The target was a biotin carboxylase from Actinomycetes, possibly just one domain of the protein. Its binding site lay mainly across a set of strands, where exposed nonpolar side chains were bordered by charged ones.

Target sequence: MRRGEEHRVELERGVELLIGLEAISDPDERGIRTVMCILNGQLRPVLVRDRGVAVDVPVAEKADRSNPGHIAAPFSGVVTVTVDVGAEVDAGQTVATLEAMKMEAAVSAPKSGKVARIAVSRTAQVESGDLLVVIN

Starting binder sequence: SNYLTKEEVRKLEAEFNRAREGFFDEIVEELGELGPEPERAIRRFLREPEKEFNAYLKRKMAS

This is the structural model for those sequences.
């Protein structure tokens, strides 16, 4: 991976806004790279499709609103799934974190059950309503 | 603390725009032409510093 420049805006003495490029990964098997950005010293991964690589990207599966075992992304952002298939979870237990803007939000199980399926990669960019985890 | 003059606001806006443009240009230099999907992803990241910058200006302006 390569390191990039940091771009600084000095708002006032001792206070700055920092935007930077930490690194860009090699493409994965799907041709997707991670562009690791920095905001004020905090890492922010951005997933991008490498130009010129032909890949079959699966259509994002949407949660079935009538199925209480489907856990959906509540908004767009980068999700990190924090449970594995076969894990037992309780109602209210965090199963993923969703990063949007400068904060992380927990995505909680709506009911108790066992994780039957994880519908996204461990870390993935998602839109509102995308299926994340299925609990039976 | 003290409010910013209109000239100071314009100077900070120019600095922020240069930083944003420089950051985006650096990514384009590394990856080449991005296309609309990667551009949207990077612009989504940039919303965070844009909101912080605008919030700072709002706090420091008289209106």
């Amino acid at each position: 991976m390569r390191r990039g420049e940091e771009h600084r805006v000095e708002l006032e003495r001792g206070v700055e806004l920092l935007i930077g490029l930490e690194a860009i990964s090699d493409p994965d098997e799907r041709g997707i790279r991670t562009v690791m950005c920095i905001l004020n010293g905090q890492l922010r991964p951005v997933l991008v499709r490498d130009r010129g690589v032909a890949v079959d990207v699966p259509v994002a599966e949407k949660a079935d609103r009538s199925n209480p075992g489907h856990i959906a992304a509540p908004f767009s952002g980068v999700v990190t799934v924090t449970v594995d298939v076969g894990a037992e979870v309780d109602a209210g237990q965090t199963v993923a974190t969703l990063e949007a803007m400068k904060m992380e939000a927990a995505v909680s199980a709506p009911k108790s059950g066992k994780v039957a399926r994880i519908a996204v990669s461990r870390t993935a960019q998602v839109e509102s309503g995308d299926l994340l985890v299925v609990i039976n | 603390s003290n409010y910013l003059t209109k000239e100071e606001v314009r100077k900070l806006e120019a600095e922020f725009n240069r930083a944003r443009e420089g950051f985006f240009d650096e990514i384009v230099e590394e990856l080449g032409e991005l296309g609309p999907e990667p551009e949207r992803a990077i612009r989504r990241f940039l919303r965070e510093p844009e909101k912080e910058f605008n919030a700072y200006l709002k706090r420091k302006m008289a209106s």

The 63-residue minibinder laid two helices against this surface. Binder F16, F23, F45 and P49 covered a patch that included target L17, I19, C37 and L39, while binder E37, E48 and K60 formed salt bridges with target R49, R44 and E12, respectively. All structures and binding outcomes here came from modeled complexes, and none was measured. Each variant carried one substitution and was compared with the incumbent, the best design up to that point.

Changing F to M at position 23, in the first helix, was predicted to impair binding. The phenylalanine had reached across target H7, I19, G20, L21 and C37, whereas methionine lost H7 and L21. A flat ring probably covered the space over the target's glycine better than a narrow, flexible chain could.

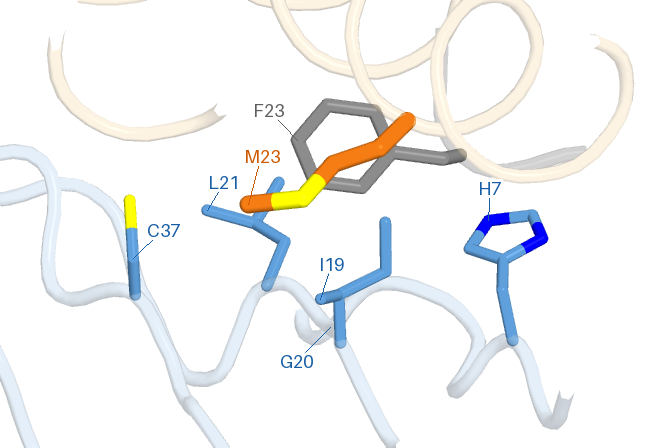
F to M at position 23 beside target H7, I19, G20, L21 and C37, with the old side chain gray, the new one orange and target residues blue. Throughout, dashed lines are the polar contacts of just the one model drawn; the discussion ignores those that don't recur across predictions.

With E to K at position 30, predicted binding stayed about the same. Lysine kept the glutamate's contact with target I24 and also reached L21. Both side chains have a nonpolar stem, which may have mattered more here than the charge at the tip. The starting design remained the incumbent.

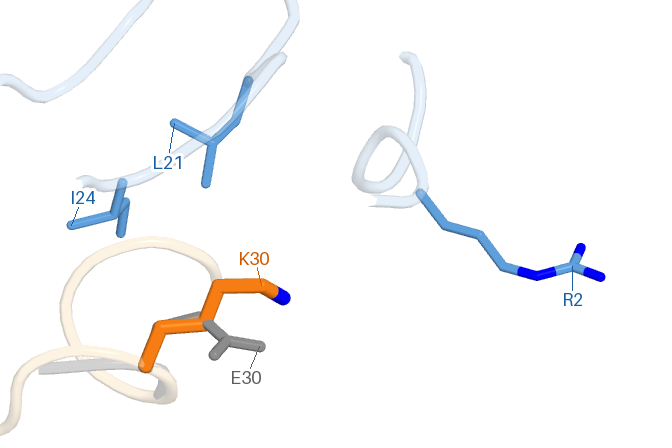
E to K at position 30, with target R2, L21 and I24.

The substitution of E to D at position 52, in the second helix, was computed to be roughly neutral. Glutamate had rested against target L17 and hydrogen-bonded to N40, while the shorter aspartate only grazed them. That hydrogen bond apparently contributed little, and the incumbent stood.

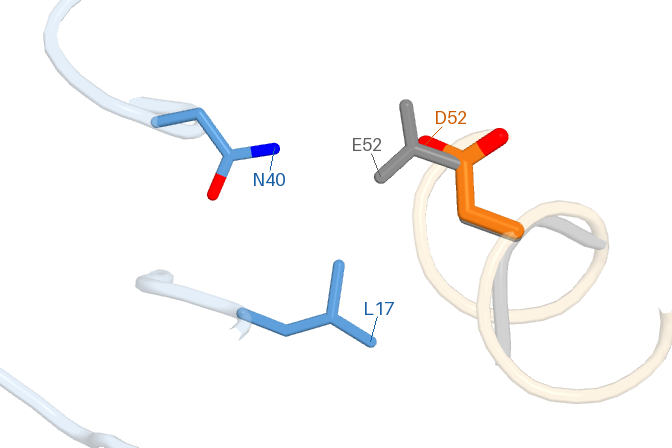
E to D at position 52, with target L17 and N40 and the old binder laid onto the new pose.

The variant with F to V at position 45 was predicted to bind more weakly. Valine still met target L39, R44 and V46 but fell short of I19 and C37, which the ring had covered. Binder E48 and P49 also lost contacts. The second helix seemed to need a large side chain here to reach the middle of the patch.

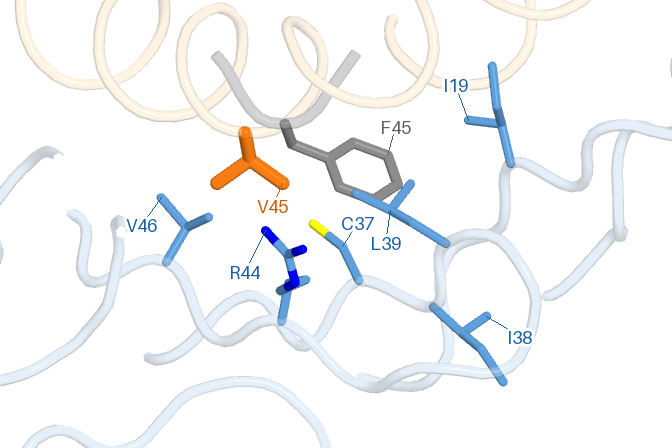
F to V at position 45, with target I19, C37, I38, L39, R44 and V46.

Changing E to I at position 52 was predicted to improve binding. Isoleucine gave up the hydrogen bond to target N40 and kept the contact with L17. Together with the aspartate result, this suggested that a nonpolar partner for the target's leucine was worth more than the polar link. This variant became the incumbent.

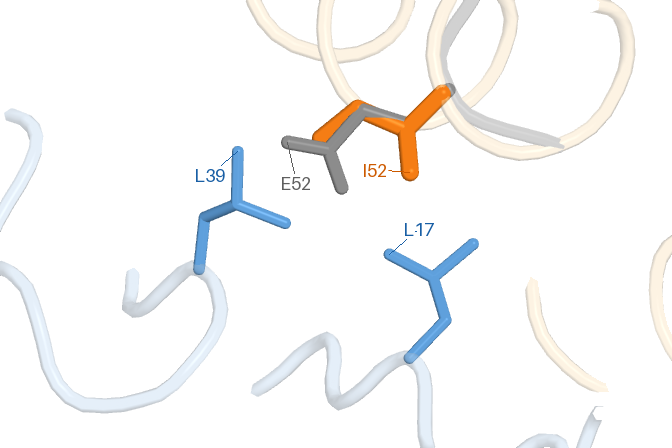
E to I at position 52, with target L17 and L39 and the old binder laid onto the new pose.

Tried on this background, E to K at position 30 again made little difference to predicted binding. Lysine lay against target L21 and I24, but it came near the like charge of target R2, and binder I27 lost touch with L21. Gains and losses may have canceled, and E30 was retained.

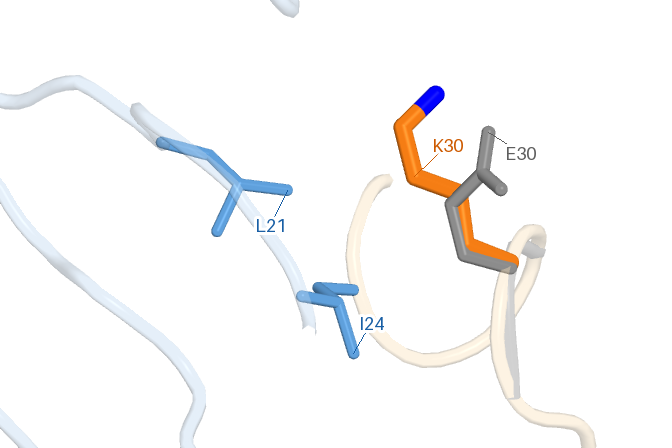
E to K at position 30, with target L21 and I24 and the old binder laid onto the new pose.

Replacing the proline, P to I at position 49, was computed to be highly unfavorable. Proline had nestled among target L17, I19 and L39, and isoleucine kept only the latter two. Binder L46 also lost target I19, and binder E48 lost L39, although new contacts appeared elsewhere. The bulkier, branched side chain may have disturbed how the second helix sat.

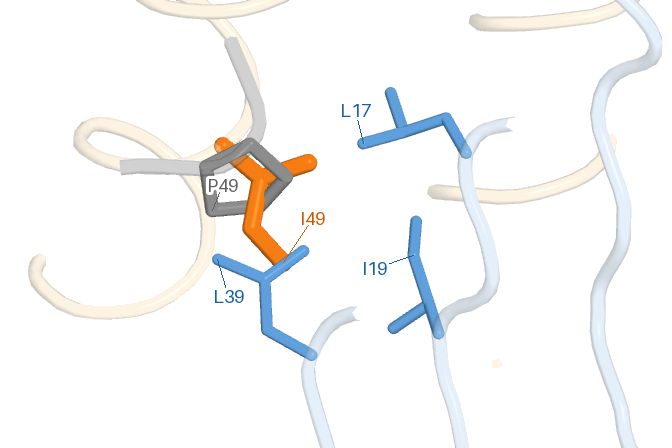
P to I at position 49, with target L17, I19 and L39.

For I to K at position 27, the prediction was weaker binding. Isoleucine had touched target L21 and V35, while lysine reached only L21. Along the same helix, binder A19, F23 and E26 each lost a contact, suggesting that a charged group fitted poorly against this nonpolar stretch.

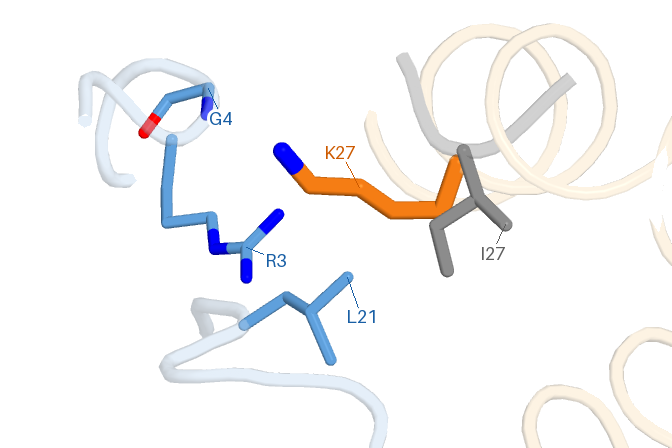
I to K at position 27, with target R3, G4 and L21 and the old binder laid onto the new pose.

A change of F to D at position 16 was predicted to impair binding severely. The ring had lain against target V9 and L17, and with aspartate the binder could not be placed reliably. No new contacts could be read, but burying a carboxylate against those side chains would be expected to cost much of its hydration.

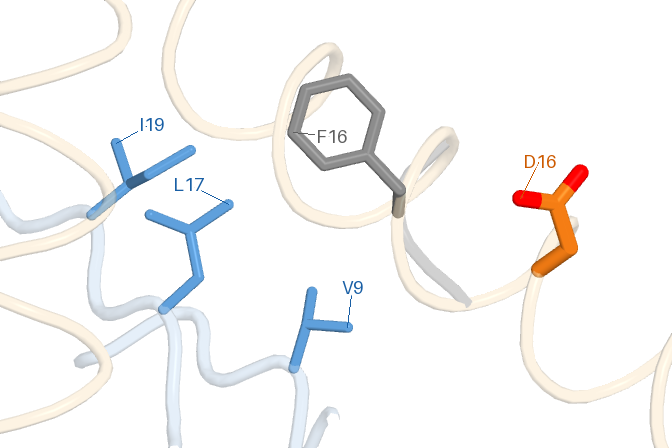
F to D at position 16, with target V9, L17 and I19 and the variant laid onto the earlier design's pose.

The variant carrying E to D at position 37 was predicted to bind far more weakly. Glutamate, near the start of the second helix, had formed a salt bridge with target R49, and the aspartate model gave no trustworthy arrangement of the complex. Since the charge was unchanged, shorter reach or aspartate's lower helix propensity may have been responsible, though the contacts could not settle this.

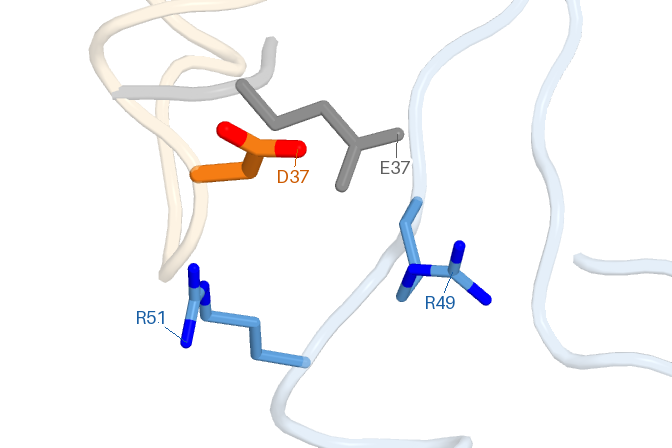
E to D at position 37, with target R49 and R51 and the variant laid onto the earlier design's pose.

Substituting P to V at position 49 was computed to be unfavorable. Valine kept all of proline's partners, target L17, I19 and L39, so its own contacts did not explain the result. As with isoleucine, however, binder L46 lost target I19 and binder E48 lost L39. Proline's compact ring or constrained backbone probably positioned its neighbors in a way neither branched residue could, with the larger one faring worse.

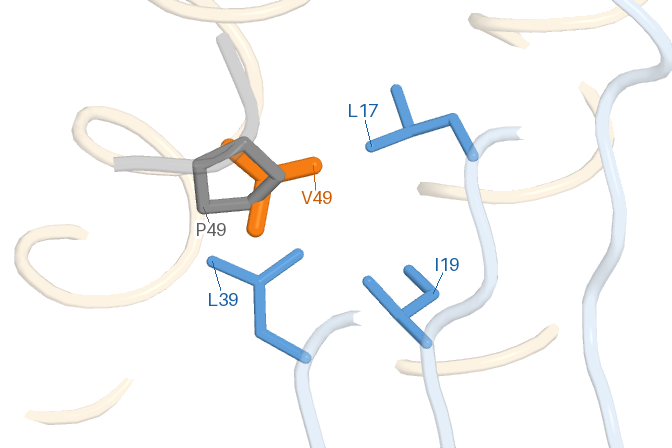
P to V at position 49, with target L17, I19 and L39 and the old binder laid onto the new pose.

With F to Q at position 16, the binder was predicted to bind much more weakly. The ring's contacts with target V9 and L17 gave way to a model too uncertain to interpret. Glutamine is uncharged and favors helices, so this result and the aspartate one pointed to polarity as the likely problem.

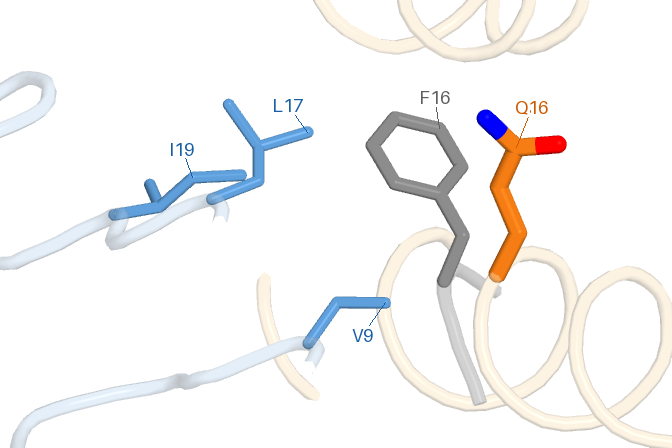
F to Q at position 16, with target V9, L17 and I19 and the variant laid onto the earlier design's pose.

Changing E to I at position 26 was predicted to impair binding. Glutamate had hydrogen-bonded to target H7 and the backbone of E5, and had touched G4 and L21. Isoleucine leaned on E5 and H7, but its side chain could form neither bond. Unlike position 52, this spot appeared to benefit from a polar group.

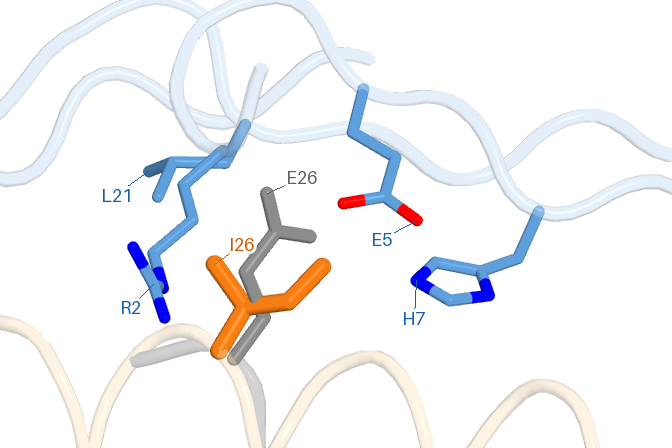
E to I at position 26, with target R2, E5, H7 and L21 and the old binder laid onto the new pose.

The substitution of L to D at position 46 was computed to be strongly unfavorable. Leucine had met target I19 in the middle of the nonpolar patch, and with aspartate no dependable binding mode emerged. A buried charge was the likely cause, whether it disrupted the interface or the binder's own fold.

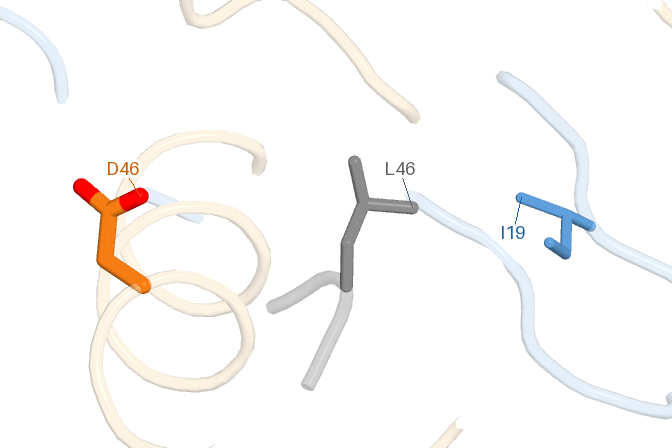
L to D at position 46, with target I19 and the variant laid onto the earlier design's pose.

The variant with P to N at position 38 was predicted to bind more tightly. Asparagine preserved proline's contact with target V48, reached R49 and hydrogen-bonded to that residue's backbone. This added link to the strand plausibly outweighed binder I27 losing target L21 and V35. The new incumbent carried both N38 and I52.

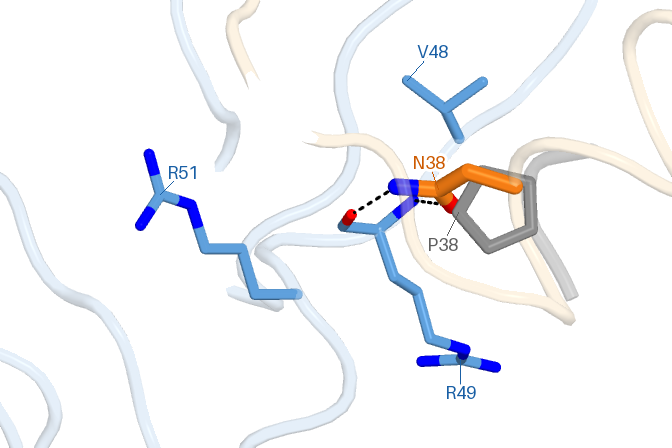
P to N at position 38, with target V48, R49 and R51.

Changing E to S at position 15 left predicted binding essentially unchanged. Glutamate had only brushed target V9 and E10, and serine was similarly loose against R8 and V9. The position seemed peripheral, and the substitution was not carried forward.

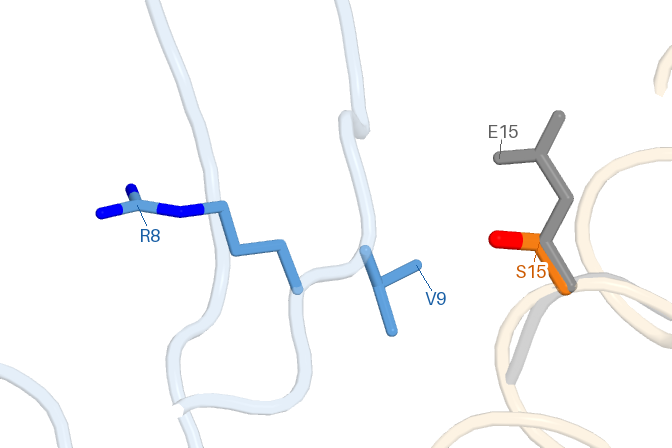
E to S at position 15, with target R8 and V9 and the old binder laid onto the new pose.

A change of F to L at position 16 was computed to be favorable. Leucine touched target V9 and L17 more lightly than the ring had, so its own contacts did not explain the gain. Elsewhere, binder I27 regained target L21, I52 reached L39, and E26 no longer sat near the like charge of target E5, while binder E48 and P49 each lost a contact. A smaller side chain that stayed nonpolar, unlike aspartate or glutamine, may have let the helices settle better. This variant became the incumbent.

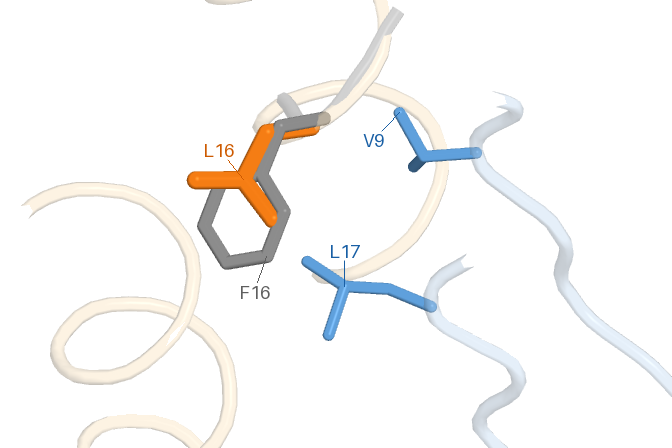
F to L at position 16, with target V9 and L17 and the old binder laid onto the new pose.

For A to I at position 41, the prediction was much weaker binding. Alanine had skimmed target V46 and L47, whereas isoleucine found no stable partner. The binder shifted on the target, and its I42 lost V46, suggesting that there was too little room for the added bulk.

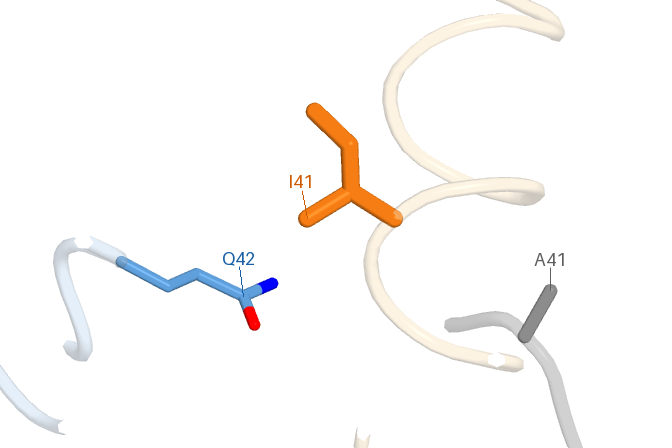
A to I at position 41, with target Q42 and the old binder laid onto the new pose.

The best design therefore combined E to I at position 52, P to N at position 38 and F to L at position 16. It was predicted to bind far more tightly than the starting design, with a confidently modeled interface.

Final binder sequence: SNYLTKEEVRKLEAELNRAREGFFDEIVEELGELGPENERAIRRFLREPEKIFNAYLKRKMAS

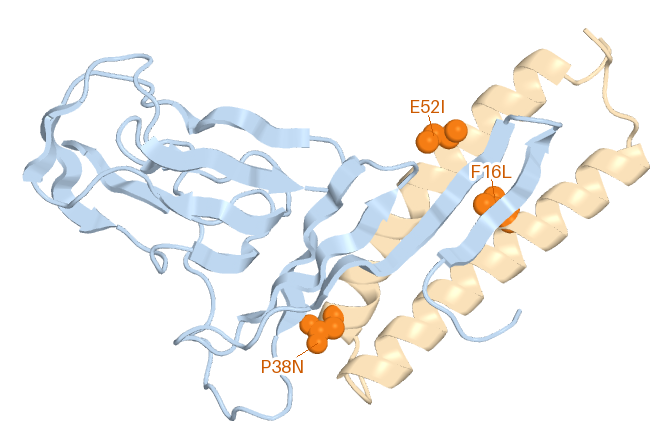
The whole final complex, with the target pale blue, the binder pale orange and side chains that differ from the start as orange spheres.

Overall, the predictions favored a closely fitted nonpolar center. Binder F23 and F45 covered target I19 and C37 with broad rings, supported by L46 on target I19 and a compact P49 between I19 and L39. Isoleucine suited position 52, beside target L17 and L39, and outperformed lysine at position 27, beside L21. Position 16 favored a nonpolar side chain, leucine over phenylalanine, and position 41 favored alanine over added bulk.

At the rim, the models favored specific polar links: binder E26 to target H7, E37 to the side chain of R49, and N38 to its backbone. Binder E48 with target R44, Y56 with L11 and E12, and K60 with E12 persisted but were never varied, while positions 15 and 30 tolerated the changes tried. The predictions argued against polar or charged groups on the nonpolar patch, smaller replacements for the central rings, branched residues at positions 41 and 49, a nonpolar residue at 26, and a shortened glutamate at 37.